# Binder edits against a Jeotgalibaca porci protein

The target was the alpha-glucosidase C-terminal domain-containing protein of Jeotgalibaca porci.

Target sequence: NVEKEIADGKIFPYYQKLIQLRKEMPLISDGSYKGILLDDKEVYAYVREKDGQRLLVLNHFYGTDYTLTLPEEYVDEAAEVVIGNYETACLQKEMTLRPYETVAFLLK

Starting minibinder sequence: MSLERILREIRRAAERIEEDAEEDGEPSNPAAYLELATFFVLFIASEEGLPTDELKALMRALLKDFIRLYEADEEAREIIREVRRRVDR

The two are predicted to dock like this:
């Protein structure tokens, strides 16, 4: 199955990327944890903080598109994507998270 | 890749992260552990097109492992609660 072979060929590099990210970023390995969007049933979200830097993480546990409205305090269209399972993402007020989307933004 | 193989690989990765942290004299951060496992699970789920019930089963299995490792940690208890709200429904 060509699609399965392509997916399998991506798994090892992604795993290596995650291990490297943990080693390179104290924010990921040692940052604090604060849950956000606590009333949302589809999205598991939180903020990590260390040394004045903040990482916002969104995890979508469902296999459909899901549109959420971010509280204004977390909107940061200049935020850089640190890691995500889709090629592009933007931290904007109205977000459509794609199936099983996980993405981490470094807040400015 | 079957669900059992996926889970085995995720557990192997998690164990390596814990071993590296212990060797460096740094305790594992509960948020770091589950965060990286979750990133990996969701990546696989999106690449394989897993049904949501299969994703939830993977997350529940990982949560059991997480509980065994971190149940005494106050931050971990909050994480467990919030993940459980999304995967136990």
């Amino acid at each position: 199955n060509v699609e399965k072979e392509i997916a399998d060929g991506k798994i090892f590099p992604y795993y290596q990327k995650l291990i490297q990210l943990r080693k390179e970023m104290p924010l990921i390995s040692d940052g604090s944890y604060k849950g956000i969007l606590l009333d949302d049933k589809e999205v598991y979200a939180y903020v990590r903080e260390k040394d004045g830097q903040r990482l916002l993480v969104l995890n979508h546990f469902y296999g459909t598109d899901y549109t959420l409205t971010l509280p204004e305090e977390y909107v940061d269209e200049a935020a850089e994507v640190v890691i995500g399972n889709y090629e592009t993402a933007c931290l904007q007020k109205e977000m459509t998270l794609r199936p099983y989307e996980t993405v981490a933004f470094l807040l400015k | 890749m079957s669900l059992e193989r996926i889970l085995r690989e995720i557990r192997r990765a998690a164990e390596r992260i814990e071993e590296d942290a212990e060797e460096d004299g740094e305790p594992s951060n509960p948020a770091a552990y589950l965060e990286l496992a979750t990133f990996f699970v969701l990546f696989i789920a999106s690449e394989e097109g897993l049904p949501t019930d299969e994703l939830k089963a993977l997350m529940r299995a990982l949560l059991k492992d997480f509980i065994r490792l971190y149940e005494a940690d106050e931050e971990a208890r909050e994480i467990i609660r919030e993940v459980r709200r999304r995967v136990d429904r």

Binding was never measured; all structures and effects described here came from computational prediction.

1. Once leucine 36 to phenylalanine and phenylalanine 40 to leucine were in the binder's second helix, predicted affinity was higher. Leu36 had touched target Arg22 and Ile28, whereas the new ring lay against Tyr15, Leu18, Ile19 and Arg22. The smaller Leu40 kept target Tyr15 and Leu18 but let go of Ile11. Moving the ring probably covered this largely nonpolar helix face better, though neither edit was tested alone. This mutant became the working design.

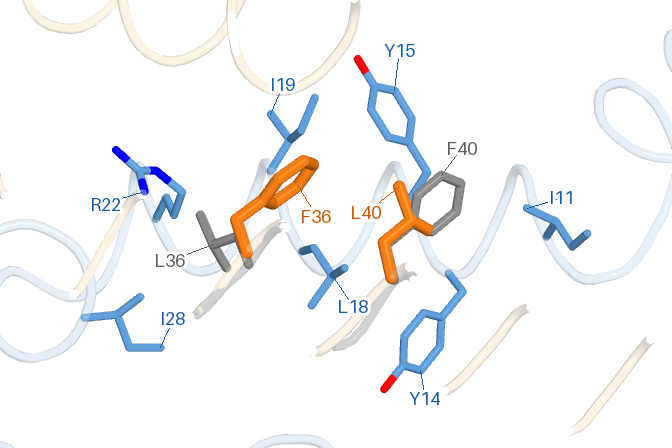
Leucine 36 to phenylalanine and phenylalanine 40 to leucine near target Tyr15, Leu18 and Arg22, with old side chains gray, new ones orange and target residues blue. Each close-up shows one of several predicted models, with close polar atoms joined by dashes; the discussion ignores those that don't recur across predictions.

2. According to the model, leucine 42 to methionine with glutamate 82 to alanine likely had no effect on binding. In the second helix, Met42 held target Phe61, Tyr100 and Thr102 but lost Asn59. In the fourth, Ala82 held target Tyr44 but lost Leu38. The surviving contacts with aromatic rings may have been enough. Neither edit was kept.

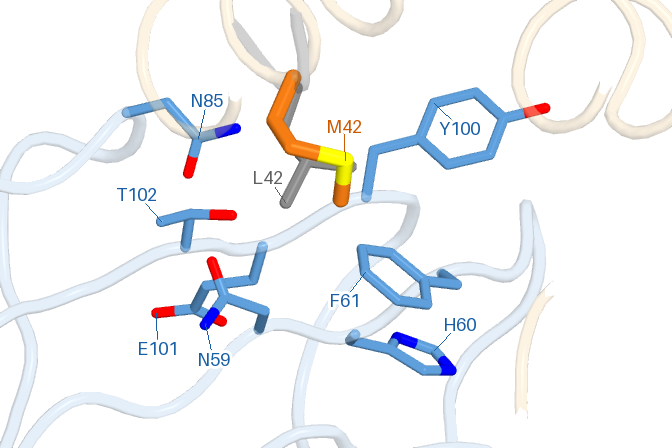
Leucine 42 to methionine among target Asn59, Phe61, Tyr100 and Thr102.

3. The mutant with leucine 55 to isoleucine and glutamate 82 to arginine lost a great deal of predicted affinity. Ile55, in the third helix, stayed against target Tyr100 but no longer reached Phe61. Arg82 added hydrogen bonds to target Tyr33 and the Ala45 backbone, while binder Ala31 parted from Tyr33. The new bonds apparently did not offset the disturbed packing, and both edits were dropped.

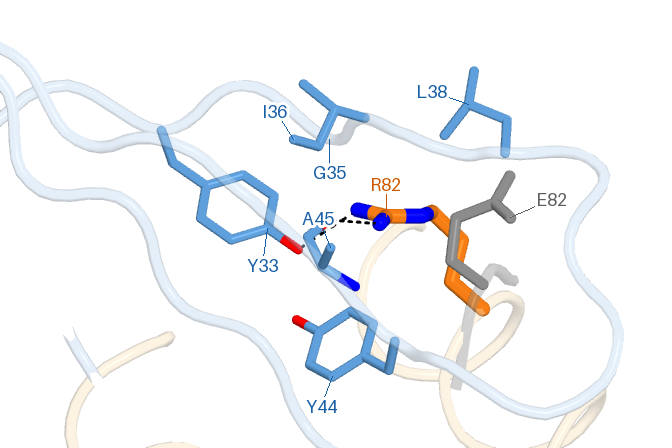
Glutamate 82 to arginine near target Tyr33, Leu38, Tyr44 and Ala45.

4. With valine 83 to leucine in the fourth helix, computed affinity was about the same. The longer side chain retained target Tyr44 and also reached Phe61. Several binder residues already touched that ring, so further coverage may have offered little. Valine stayed.

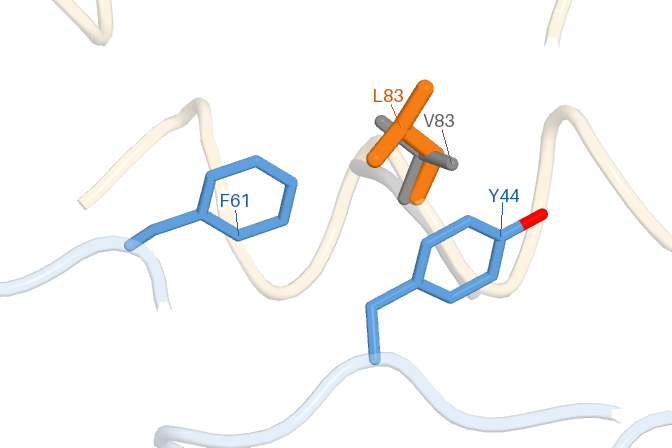
Valine 83 to leucine beside target Tyr44 and Phe61.

5. The model indicated that glutamate 9 to tyrosine likely enhanced binding. Glu9, in the first helix, had no lasting partner, but tyrosine rested against target Ile6. Covering that hydrophobic side chain with a ring plausibly extended the interface, although hydrogen bonds also shifted elsewhere. Tyr9 joined the working design.

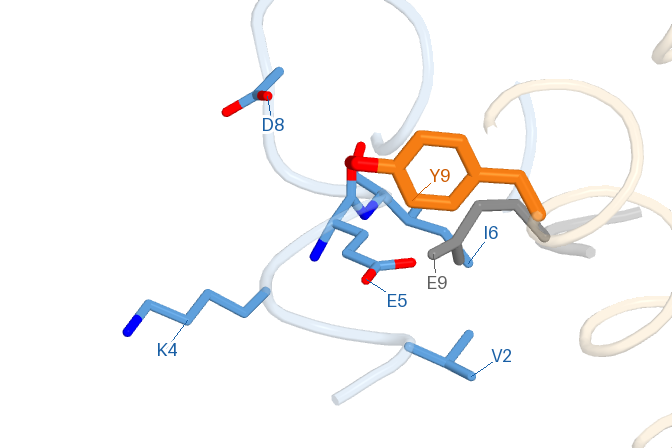
Glutamate 9 to tyrosine near target Val2, Ile6 and Asp8.

6. The mutant carrying aspartate 20 to alanine and serine 46 to arginine roughly kept its predicted affinity. In the first helix, Asp20 had lacked a steady contact, and alanine only grazed target Arg22. In the second, Ser46 had merely brushed the target, whereas arginine hydrogen-bonded to the backbone of target Asn85 and lay along Tyr86 and Tyr100. These added contacts brought no evident benefit, and the pair was set aside.

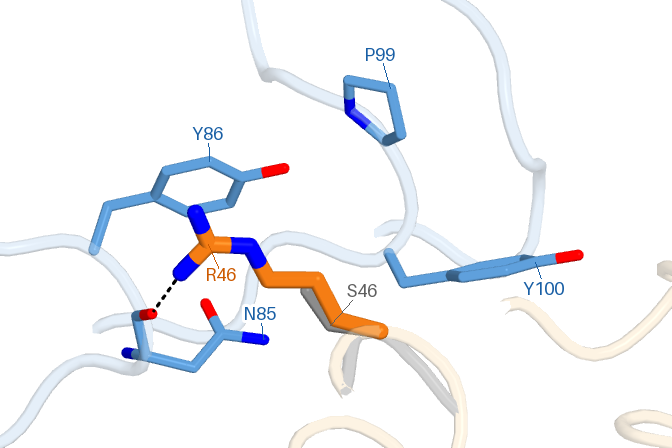
Serine 46 to arginine near target Asn85, Tyr86 and Tyr100.

7. When serine 46 to arginine was introduced alone, expected affinity was again essentially unchanged. Arginine made the same contacts, so Ala20 had probably not been masking a gain. The cost of immobilizing a long, charged side chain may have cancelled what it earned. The working design retained serine.

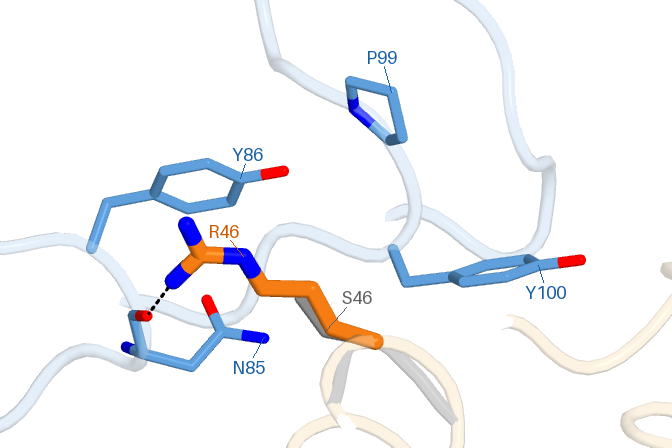
Serine 46 to arginine beside target Asn85, Tyr86, Pro99 and Tyr100.

8. By the model's account, glutamate 26 to leucine with serine 46 to arginine likely strengthened binding. Glu26, in the loop after the first helix, had made no stable contact. Leucine settled against target Lys23, presumably along its hydrocarbon stem, and binder Asp24 gained a salt bridge to that lysine. Arg46 repeated its earlier contacts. Since it had been neutral alone, the gain pointed to Leu26, by itself or in concert with Arg46. Both edits were carried forward.

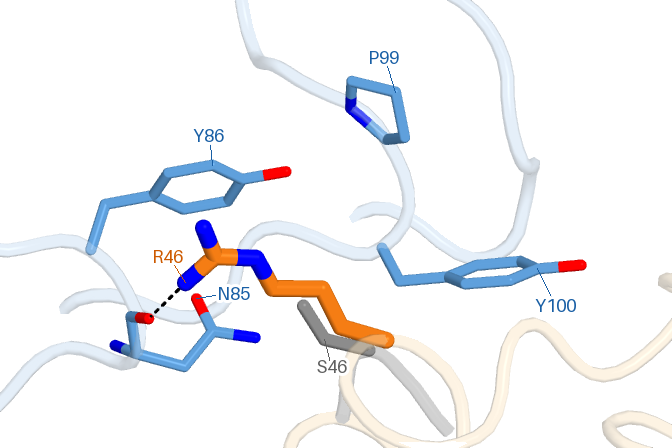
Serine 46 to arginine with target Asn85, Tyr86 and Tyr100.

9. The glutamate 35 to isoleucine mutant suffered a large loss of predicted affinity. From the second helix, Glu35 had formed a hydrogen bond with target Tyr46 and a salt bridge with target Arg48. Isoleucine still touched the tyrosine but could make neither bond, probably leaving these polar groups on the target's strand poorly satisfied. Glutamate stayed.

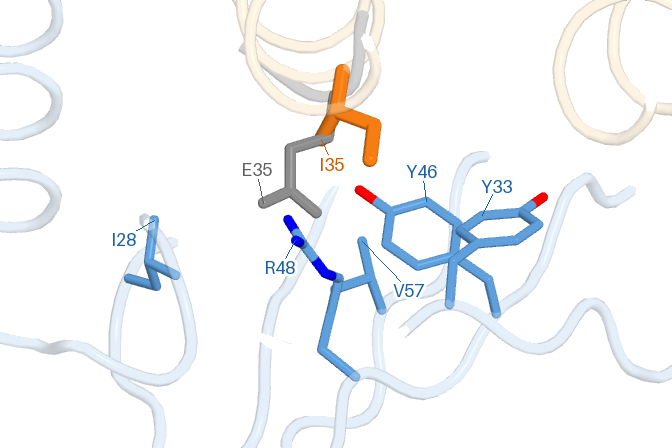
Glutamate 35 to isoleucine near target Tyr33, Tyr46 and Arg48.

10. Once phenylalanine 43 to alanine and threonine 52 to proline were in place, modelled affinity was about level. Phe43, in the second helix, had touched target Lys10, Ile11, Tyr14 and Asn85, of which alanine retained only Tyr14. Pro52, at the start of the third helix, kept target Tyr62 but gave up hydrogen bonding to Tyr100. The contacts did not explain this tolerance. Neither edit was adopted.

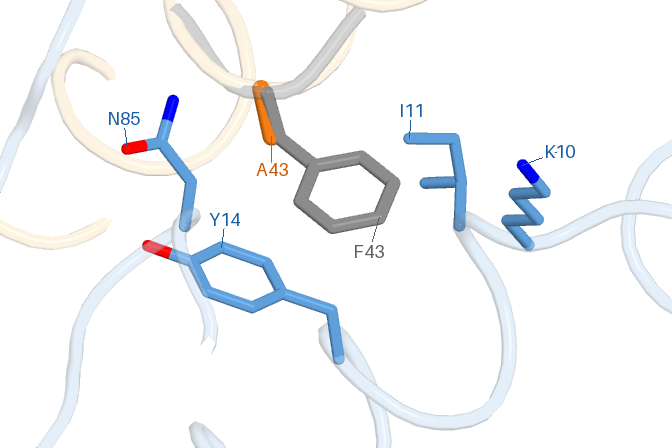
Phenylalanine 43 to alanine near target Lys10, Ile11, Tyr14 and Asn85.

11. The model suggested that alanine 13 to phenylalanine likely made no difference to binding. Alanine, in the first helix, had touched only target Tyr15, and the ring added Ile11 and Phe12. However, binder Tyr9 lost its own contact with target Ile11, so one ring may simply have displaced another. Alanine remained.

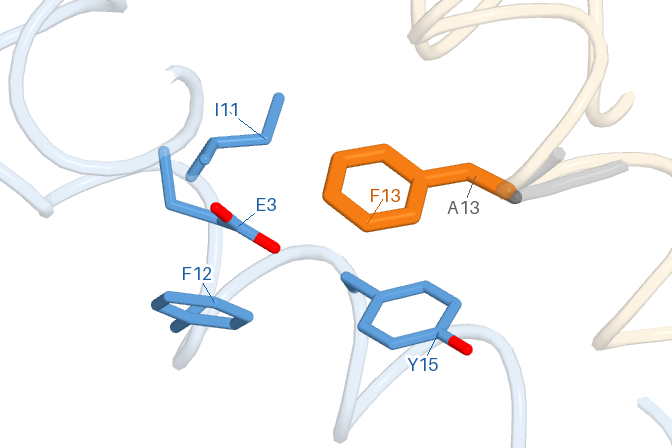
Alanine 13 to phenylalanine beside target Ile11, Phe12 and Tyr15.

12. The mutant with arginine 5 to leucine and glutamate 47 to phenylalanine fell sharply in computed affinity. The old side chains had only skimmed target Val2 and Lys10, respectively, while the new ones sat against target Glu3 and Lys10. Binder Glu18 and Asp24 also lost their salt bridges to target Arg22 and Lys23. Removing complementary charges near the target's charged N-terminal stretch may have hurt, but the edits were not separated. Both were discarded.

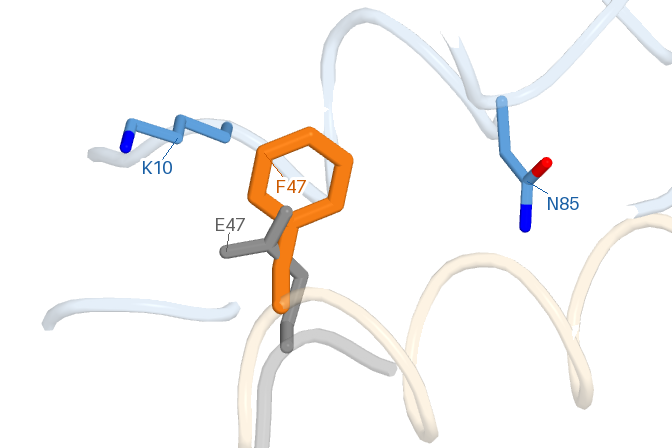
Glutamate 47 to phenylalanine near target Lys10 and Asn85.

13. With phenylalanine 39 to asparagine and threonine 52 to tryptophan in the sequence, predicted affinity was lower. Phe39, midway along the second helix, had nestled among target Tyr14, Leu18, Val57 and Ile83. Asparagine hydrogen-bonded to that tyrosine but lost Val57 and Ile83. Trp52 gained target Phe61 at the expense of the hydrogen bonds to Tyr100. A small polar group in a hydrophobic pocket was a plausible cause, though tryptophan could have contributed. Neither was kept.

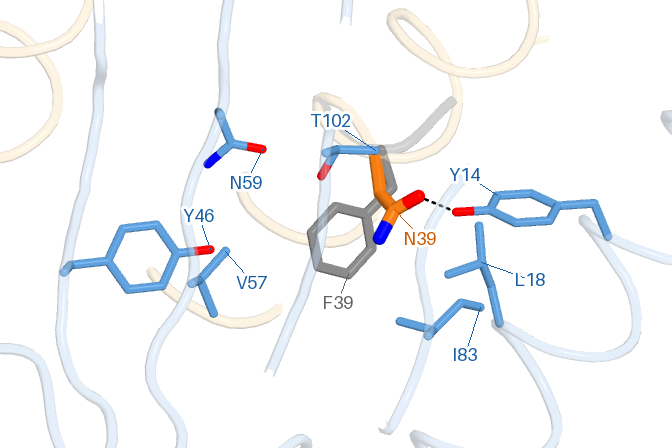
Phenylalanine 39 to asparagine among target Tyr14, Leu18, Val57 and Ile83.

14. From what the model showed, alanine 45 to arginine likely diminished binding severely. Both side chains touched target Tyr100 from the second helix, but elsewhere binder Ile17, Glu18 and Phe39 lost contact with target Tyr15, Arg22 and Tyr14, respectively. Accommodating the bulky, charged residue may have shifted the binder. The working design kept alanine.

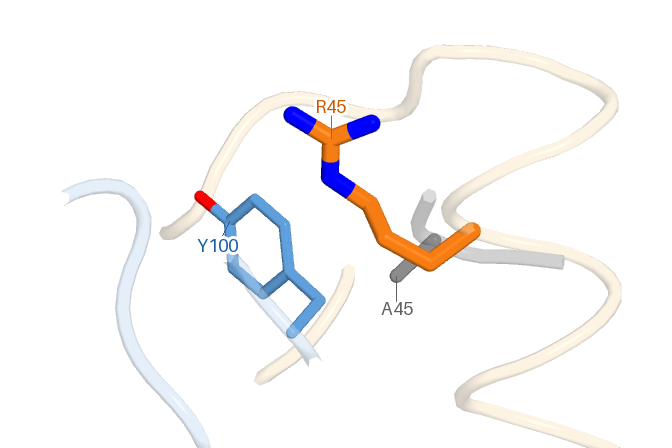
Alanine 45 to arginine beside target Tyr100.

15. The mutant combining lysine 56 to proline and arginine 86 to glutamine lost predicted affinity. Lys56 had hydrogen-bonded to target Tyr62, which proline scarcely reached, and proline may also have strained the third helix. In the fourth, Gln86 preserved hydrogen bonds to the backbone of target Asp40 and Val43, lost the bond to Leu37 and gained one to Tyr62. Either edit could have been responsible, and both were dropped.

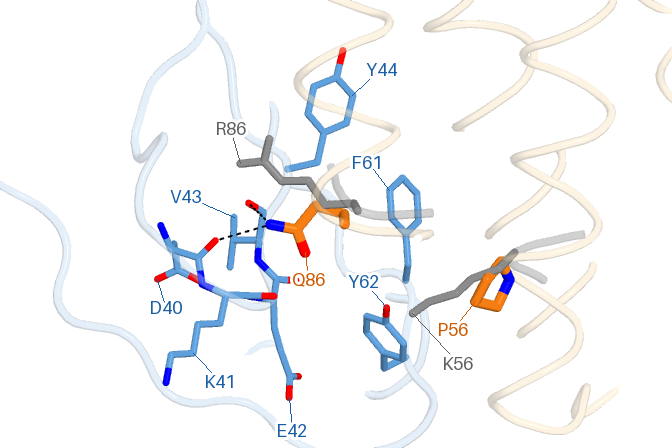
Lysine 56 to proline and arginine 86 to glutamine near target Asp40, Val43, Phe61 and Tyr62.

16. Once glutamate 82 to arginine was present on its own, expected affinity was lower. Arginine kept target Leu38 and Tyr44 but lost glutamate's hydrogen bond and contact with Tyr33, as binder Glu78 also left that ring. Alanine had been tolerated here in mutant 2, whereas both arginine mutants fared poorly, suggesting that added bulk or positive charge mattered more than losing glutamate. The edit was not kept.

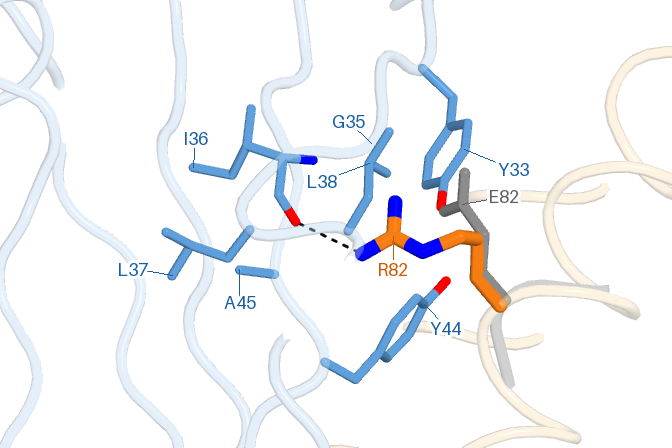
Glutamate 82 to arginine beside target Tyr33, Leu38 and Tyr44.

The best design overall was mutant 8, predicted to bind far better than the starting binder, with a confidently modelled interface. It carried glutamate 9 to tyrosine, glutamate 26 to leucine, leucine 36 to phenylalanine, phenylalanine 40 to leucine and serine 46 to arginine.

Final sequence: MSLERILRYIRRAAERIEEDAEEDGLPSNPAAYLEFATFLVLFIAREEGLPTDELKALMRALLKDFIRLYEADEEAREIIREVRRRVDR

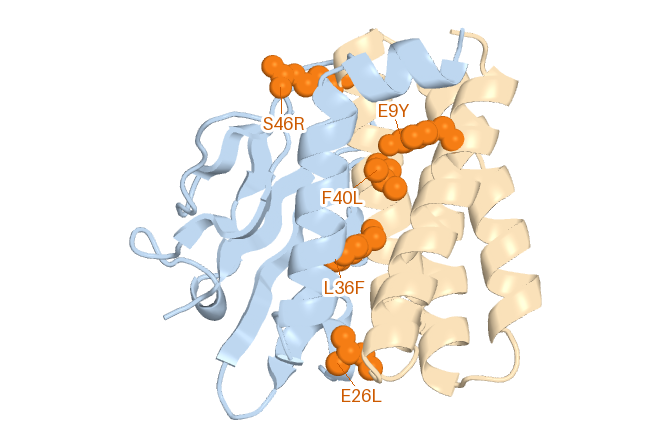
The whole final complex, with the target pale blue, the binder pale orange and side chains that differ from the start as orange spheres.

The predictions favored an interface built around the binder's second helix: an acidic Glu35 facing target Tyr46 and Arg48, hydrophobic Phe36, Phe39 and Leu40 around target Leu18, and a small Ala45 against target Tyr100. They also rewarded nonpolar contact from previously idle positions, namely Tyr9 on target Ile6 and, in the presence of Arg46, Leu26 on target Lys23. Paired edits gave weaker support for retaining binder Leu55 against target Phe61, the hydrogen-bond donors Lys56 and Arg86, and the charges of Arg5 and Glu47.

The predictions disfavored a nonpolar replacement at binder position 35 and arginine at 45 or 82, and, less certainly, a polar residue at 39 or proline at 56. Larger side chains at 13, 46 or 83 added contacts but did not by themselves improve predicted binding.